The surface we want to cover, on a tail fiber assembly protein from Pseudomonas, consists of one face of a helix and two stretches of loop. One loop offers acidic residues and a nonpolar, proline-rich patch. The other, near the end of the chain, mixes hydrophobic and charged side chains with accessible backbone.

Here is the target: MSGYAVKRDGSGWRSVDGPSEDPENPSKIFPDPEIEFYSESIPDDPVPSPEQTLSIALEKRDSLLAYAALRIAPLQDAVDLDSATDEEVTRLKAWKQYRVVVNRVSSQEGWPGLVDWPSPPRD

And here is our starting minibinder, 94 residues long: GLRESLRELERLAADFFKSGNVEEKELERIRREVLRIFRKYAKEDAAMAEALANFEDDFAEIIAFKRLRKKYLYMASALYKLEKALRAYIEKNQ

Every structure and binding effect that follows comes from computation, not measurement.

The binder's fourth helix makes most of the contacts, reaching from target Pro46 across Ile56 to Asp116, while its third helix meets target Ser119 and Arg122. We compare each mutant with the baseline, meaning the best design so far.

## Mutant 1: Arg69Tyr and Lys81Trp

If Arg69Tyr and Lys81Trp are tested together, they should come out far behind the baseline. Both sit on the binder's fourth helix. Arg69 hydrogen-bonds to target Gln52 and the backbone of Asp45, and Lys81 to the backbone of target Trp117. With aromatic rings in both places, the binder has no reliable predicted placement. Losing those polar contacts is a plausible cause, but we can't divide the blame from this pair.

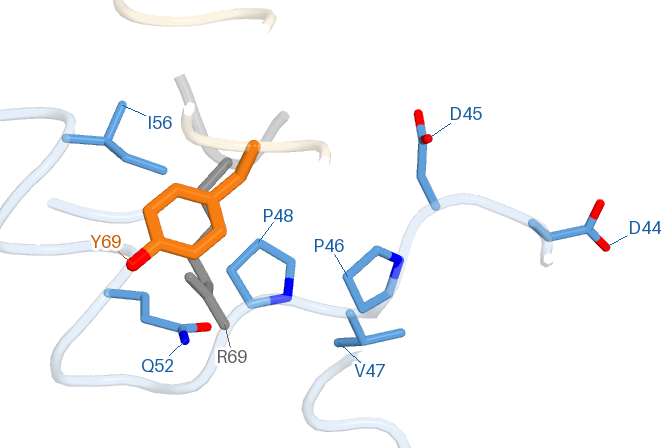
Arg69Tyr near target Asp45, Pro46, Pro48 and Gln52, with the old side chain gray, the new one orange and target residues blue. Throughout, dashed lines are the polar contacts of just the one model drawn; the text follows the consensus of the predictions, so the two can differ.

## Mutant 2: Gly20Ala and Lys70Ala

If Gly20Ala and Lys70Ala are introduced, the predicted verdict for binding is improvement. Binder position 20, in a loop, only grazes target Pro46 and Val47 either way. On the fourth helix, position 70 trades a salt bridge with target Glu59 for a faint contact with Ile56. Elsewhere, binder Val22 now meets target Pro46, binder Tyr74 reaches Ile56, and binder Glu50 pairs with Arg122. Perhaps the interface settles more closely, though neither change can take the credit alone. Both go into the baseline.

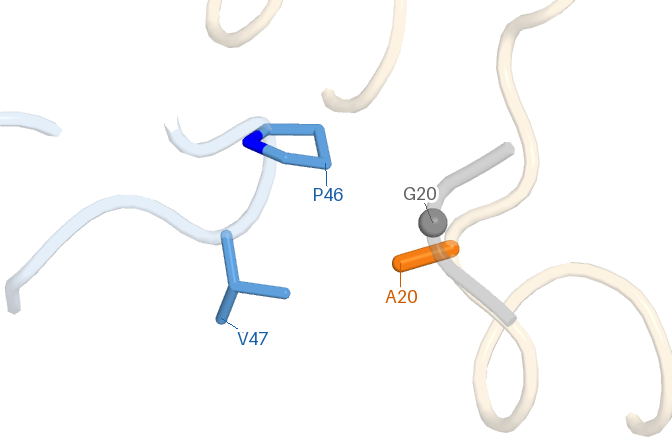
Gly20Ala beside target Pro46 and Val47.

## Mutant 3: Asp57Pro

I'd call Asp57Pro a heavy loser for predicted binding. Asp57, on the binder's third helix, forms a salt bridge with target Arg122, and the mutant yields no convincing complex. Proline removes the charge and also lacks the backbone hydrogen that a helix relies on, so either effect could be responsible. We keep the aspartate.

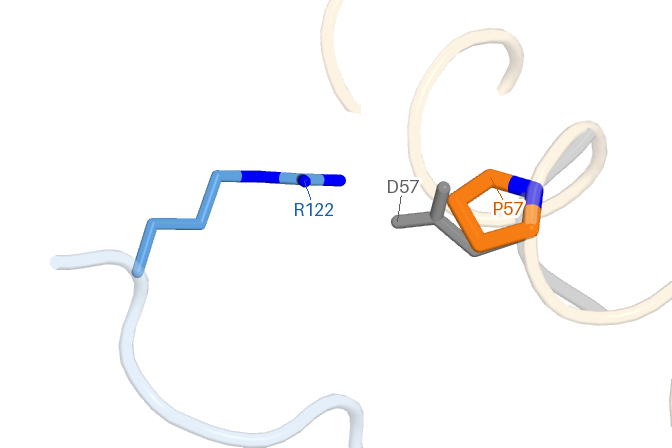
Asp57Pro and target Arg122, with the mutant overlaid on the baseline's pose.

## Mutant 4: Ala53Glu and Leu73Ala

The Ala53Glu and Leu73Ala changes together seem to hurt predicted binding badly. Ala53, on the binder's third helix, just brushes target Arg122, whereas Leu73, on the fourth, nestles against target Pro48, Thr53 and Ile56. The mutant can't be placed with any certainty. I suspect that shortening the leucine leaves a hollow in the interface, but this pair alone can't show that. Neither change is kept.

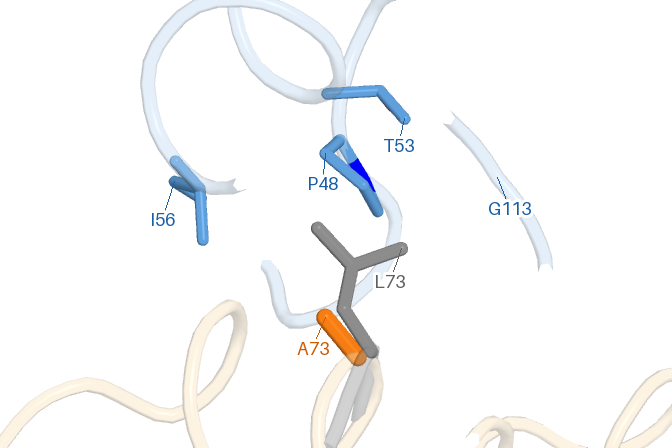
Leu73Ala, superimposed on the baseline's pose, among target Pro48, Thr53, Ile56 and Gly113.

## Mutant 5: Leu73Met

It seems that Leu73Met, placed in the baseline, is inconsequential for predicted binding. Methionine rests against the same target residues as leucine: Pro48, Thr53 and Ile56. That suggests the site accepts a nonpolar side chain of about this size, branched or not. With nothing gained, leucine stays.

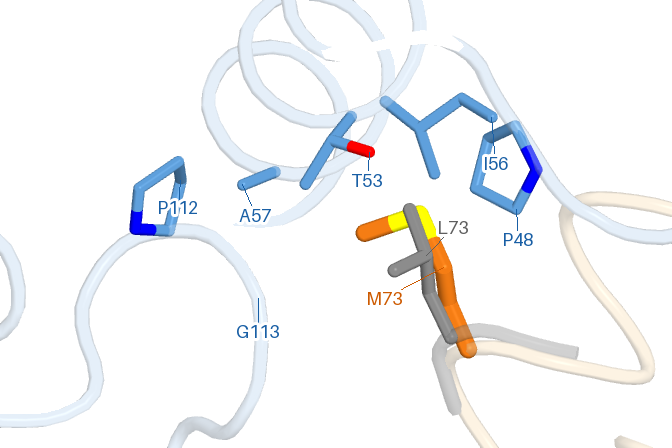
Leu73Met with target Pro48, Thr53, Ile56 and their neighbors.

## Mutant 6: Asp57Glu and Leu68Lys

Note that Asp57Glu with Leu68Lys is expected to weaken the complex greatly. In the baseline, binder Asp57 pairs with target Arg122, and Leu68, at the start of the fourth helix, lies against target Asp44 and Pro46. Glutamate keeps the charge but adds a carbon, while lysine puts a charge on a nonpolar position. No trustworthy arrangement emerges, so we have no new contacts to explain the drop. The baseline stands.

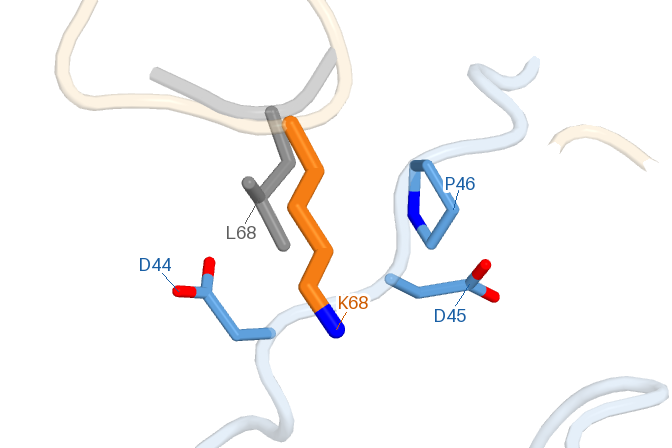
Leu68Lys near target Asp44, Asp45 and Pro46, with the mutant laid over the baseline's pose.

## Mutant 7: Tyr74Phe

If Tyr74Phe is tested, it should come out ahead of the baseline. This fourth-helix ring loses only its hydroxyl. It still lies against target Ile56 and Lys60, and now touches target Trp117 too, so a wholly nonpolar ring probably suits these surroundings better. Binder Glu61 also gains a salt bridge with target Lys60, and binder Tyr80 recovers a contact with target Asp116 that was lost in mutant 2. We carry Phe74 forward.

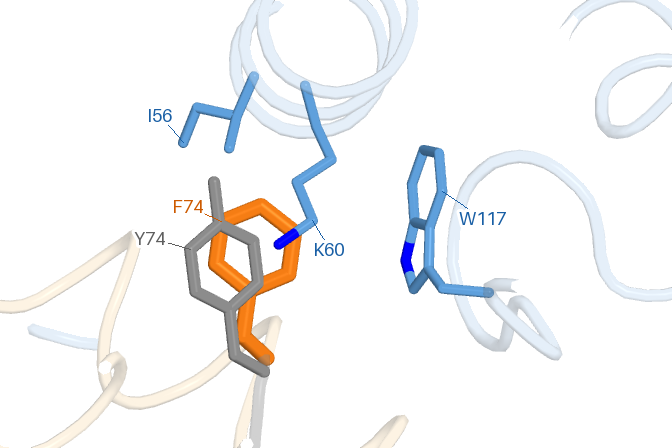
Tyr74Phe with target Ile56, Lys60 and Trp117.

## Mutant 8: Phe17Arg

If Phe17Arg is introduced, the computed verdict for binding is improvement. Phe17, on the binder's first helix, leans on target Leu114, which the arginine hardly reaches. Meanwhile, binder Lys81 gains a hydrogen bond to target Ser119. The local contacts don't explain the gain, although a charged side chain may be more comfortable at a water-exposed edge. Arg17 joins the baseline.

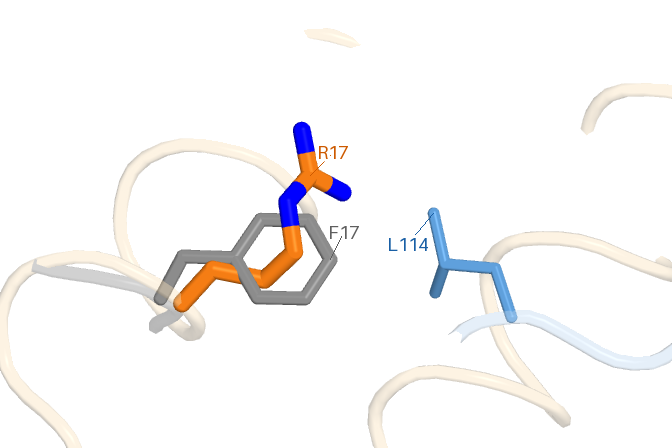
Phe17Arg beside target Leu114.

## Mutant 9: Glu61Lys

I'd call Glu61Lys a loser for predicted binding, by a wide margin. Glu61, on the binder's third helix, makes that salt bridge with target Lys60. Once its charge is reversed, the binder finds no well-defined position on the target. The likely reason is that an attraction has become a repulsion between lysines. We keep the glutamate.

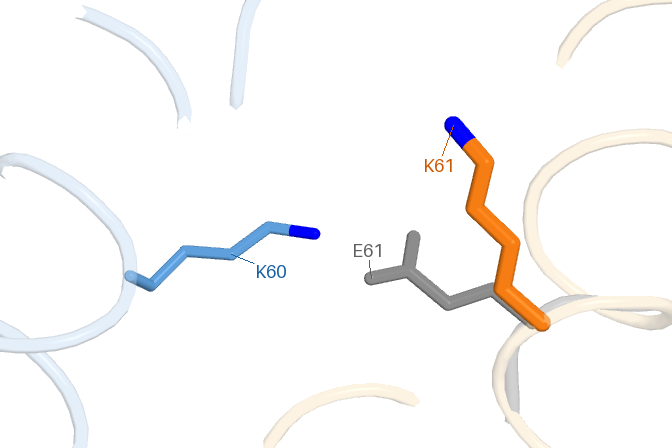
Glu61Lys and target Lys60, with the mutant superimposed on the baseline's pose.

## Mutant 10: Ala53Lys and Tyr80Val

The Ala53Lys and Tyr80Val changes seem to hurt modelled binding. Binder Lys53 presses against target Arg122, bringing positive charges together. On the fourth helix, Tyr80 spans target Leu114, Val115 and Asp116, but the smaller valine reaches only Leu114, and binder Lys84 also stops resting against Asp116. Repulsion and lost coverage could each contribute, and we take neither change.

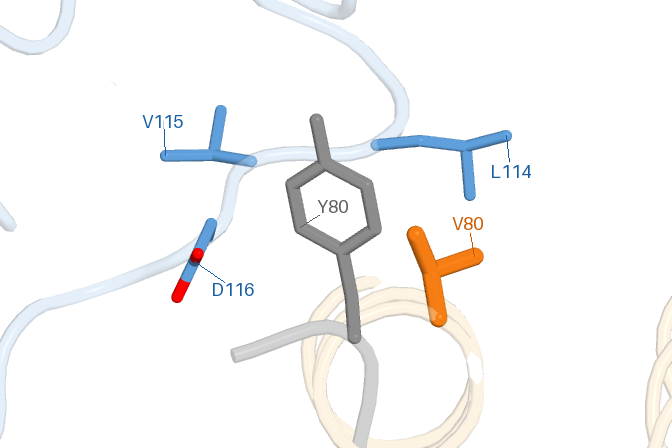
Tyr80Val alongside target Leu114, Val115 and Asp116.

## Mutant 11: Ala53Glu

It seems that Ala53Glu on its own makes little difference to predicted binding. The new glutamate forms a salt bridge with target Arg122, but binder Glu50 loses its own, so one acid apparently just replaces another. Alanine stays. This also points to Leu73Ala as the trouble in mutant 4, although the baseline has moved since then.

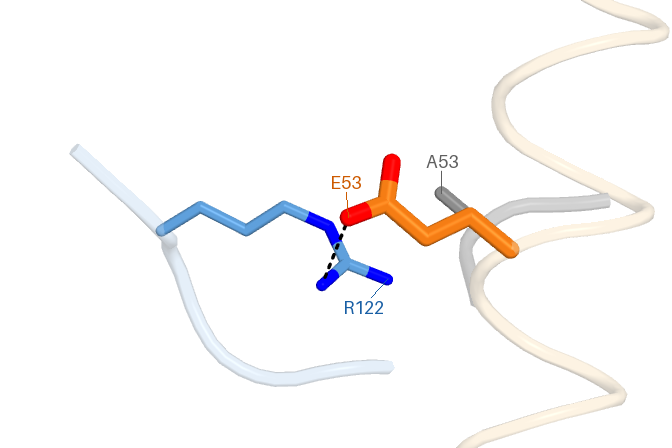
Ala53Glu next to target Arg122.

## Mutant 12: Leu68Lys

Note that Leu68Lys alone is expected to leave the complex about as stable as before. The lysine keeps the contact with target Pro46 and adds a salt bridge to Asp44, while binder Leu73 exchanges target Pro48 for Gly113. An exposed salt bridge often earns little, because water competes for both charges. We keep leucine, and suspicion for mutant 6 now falls on Asp57Glu, conservative as it looks.

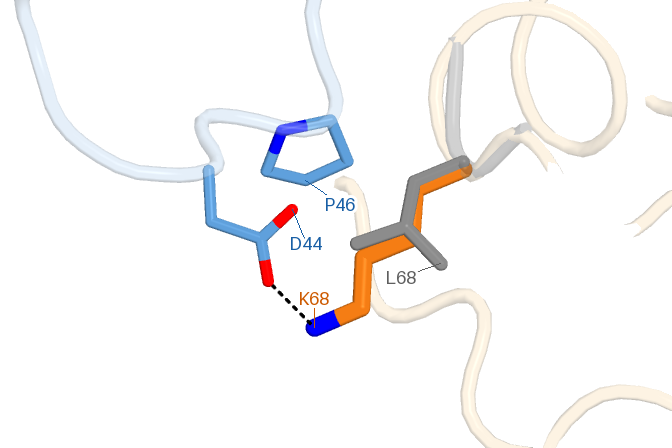
Leu68Lys with target Asp44 and Pro46.

## Mutant 13: Lys81Trp

If Lys81Trp is tested by itself, it should come out far behind the baseline. Binder Lys81 hydrogen-bonds to target Ser119 and the backbone of Trp117. Tryptophan instead bonds to the backbone of target Val115 and lies against Val115 and Asp116. Farther away, binder Glu50 loses its bridge to Arg122, binder Asn54 its snug fit against Ser119, and binder Leu73 shifts from Pro48 to Gly113. I infer that the bulky ring can't replace lysine's hydrogen bonds and disturbs the fit along this loop. Lysine stays.

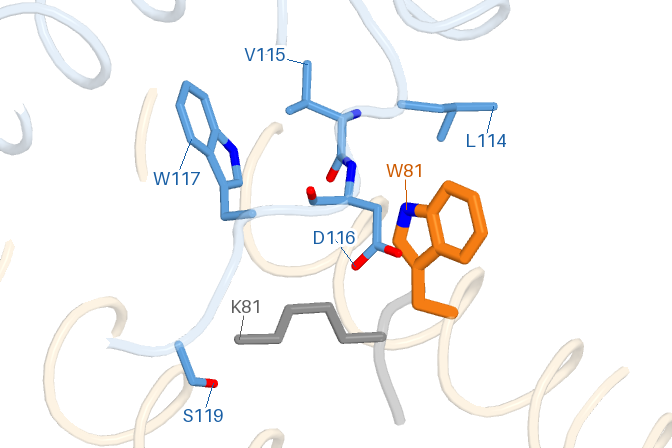
Lys81Trp near target Val115, Asp116, Trp117 and Ser119.

## Mutant 14: Leu68Ala

If Leu68Ala is introduced, the predicted verdict for binding is essentially no change. Even alanine still touches target Pro46. Since leucine, lysine and alanine fare alike, this binder position appears to ask little of its side chain. The baseline stays as it is.

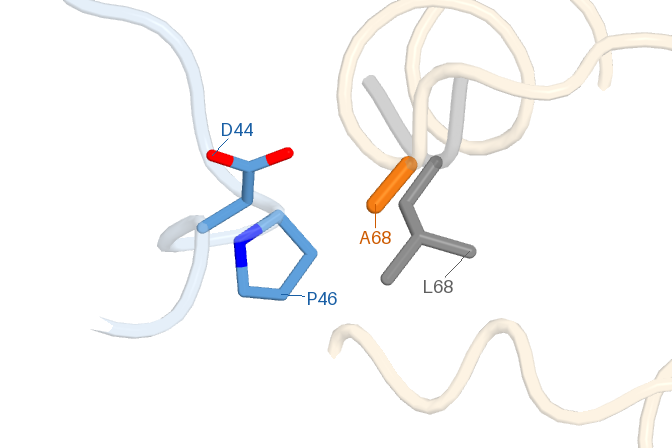
Leu68Ala beside target Asp44 and Pro46.

## Mutant 15: Arg11Glu

I'd call Arg11Glu neutral for predicted binding. At this spot on the binder's first helix, neither residue makes lasting contact with the target. That is presumably why a charge reversal is tolerated here and so costly at position 61. We don't adopt it.

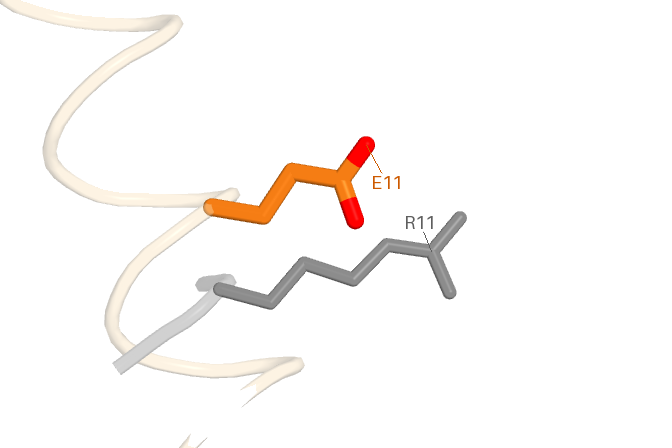
Arg11Glu, with no target residue near enough to draw.

## Mutant 16: Arg87Lys

The Arg87Lys change seems to do nothing appreciable to computed binding. It keeps a positive charge far along the binder's fourth helix, where neither side chain consistently reaches the target. Arginine stays.

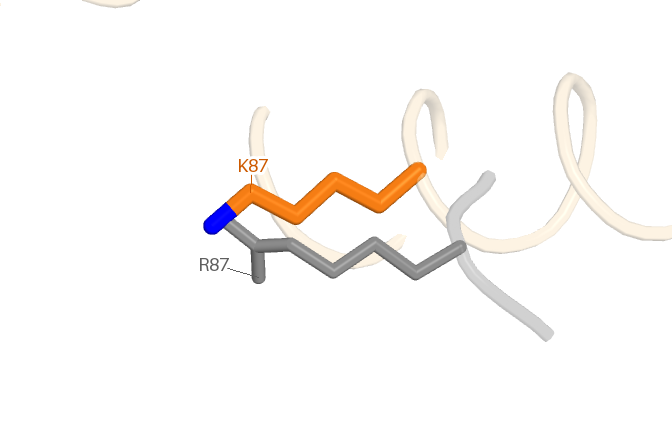
Arg87Lys, with no target residue in drawing range.

## The design and its target

The best design overall is mutant 8, which carries Phe17Arg, Gly20Ala, Lys70Ala and Tyr74Phe. It is predicted to bind far better than the start, and its interface is modelled with confidence.

Here is its sequence: GLRESLRELERLAADFRKSANVEEKELERIRREVLRIFRKYAKEDAAMAEALANFEDDFAEIIAFKRLRAKYLFMASALYKLEKALRAYIEKNQ

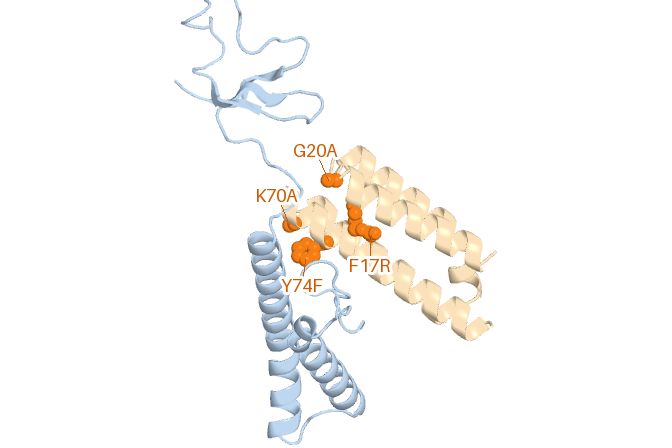
The whole final complex, with the target pale blue, the binder pale orange and the side chains that differ from the start as orange spheres.

So what does this target want? The predictions favor a nonpolar center on the binder's fourth helix: leucine or methionine at 73, against target Pro48, Thr53 and Ile56, and phenylalanine at 74, reaching target Trp117. On either side, binder Tyr72 covers the proline-rich patch and Tyr80 covers target Leu114 through Asp116, though neither is varied alone.

Around that center, they favor well-placed polar groups. The binder's third helix presents acids, with Glu50 and Asp57 facing target Arg122 and Glu61 facing target Lys60, while binder Lys81 bonds to target Ser119 and the Trp117 backbone. Binder Asn54, Arg69 and Ser77 add hydrogen bonds, and Arg67 and Lys84 pair with target Glu59 and Asp116, although their individual worth is untested. Binder positions 11, 68 and 87 look forgiving.

The predictions warn against a positive charge facing target Lys60, proline at binder position 57 and tryptophan at 81. More tentatively, because the evidence comes from paired changes, they discourage shrinking binder residues 73 or 80, lengthening Asp57, putting tyrosine at 69, or placing a lysine beside target Arg122.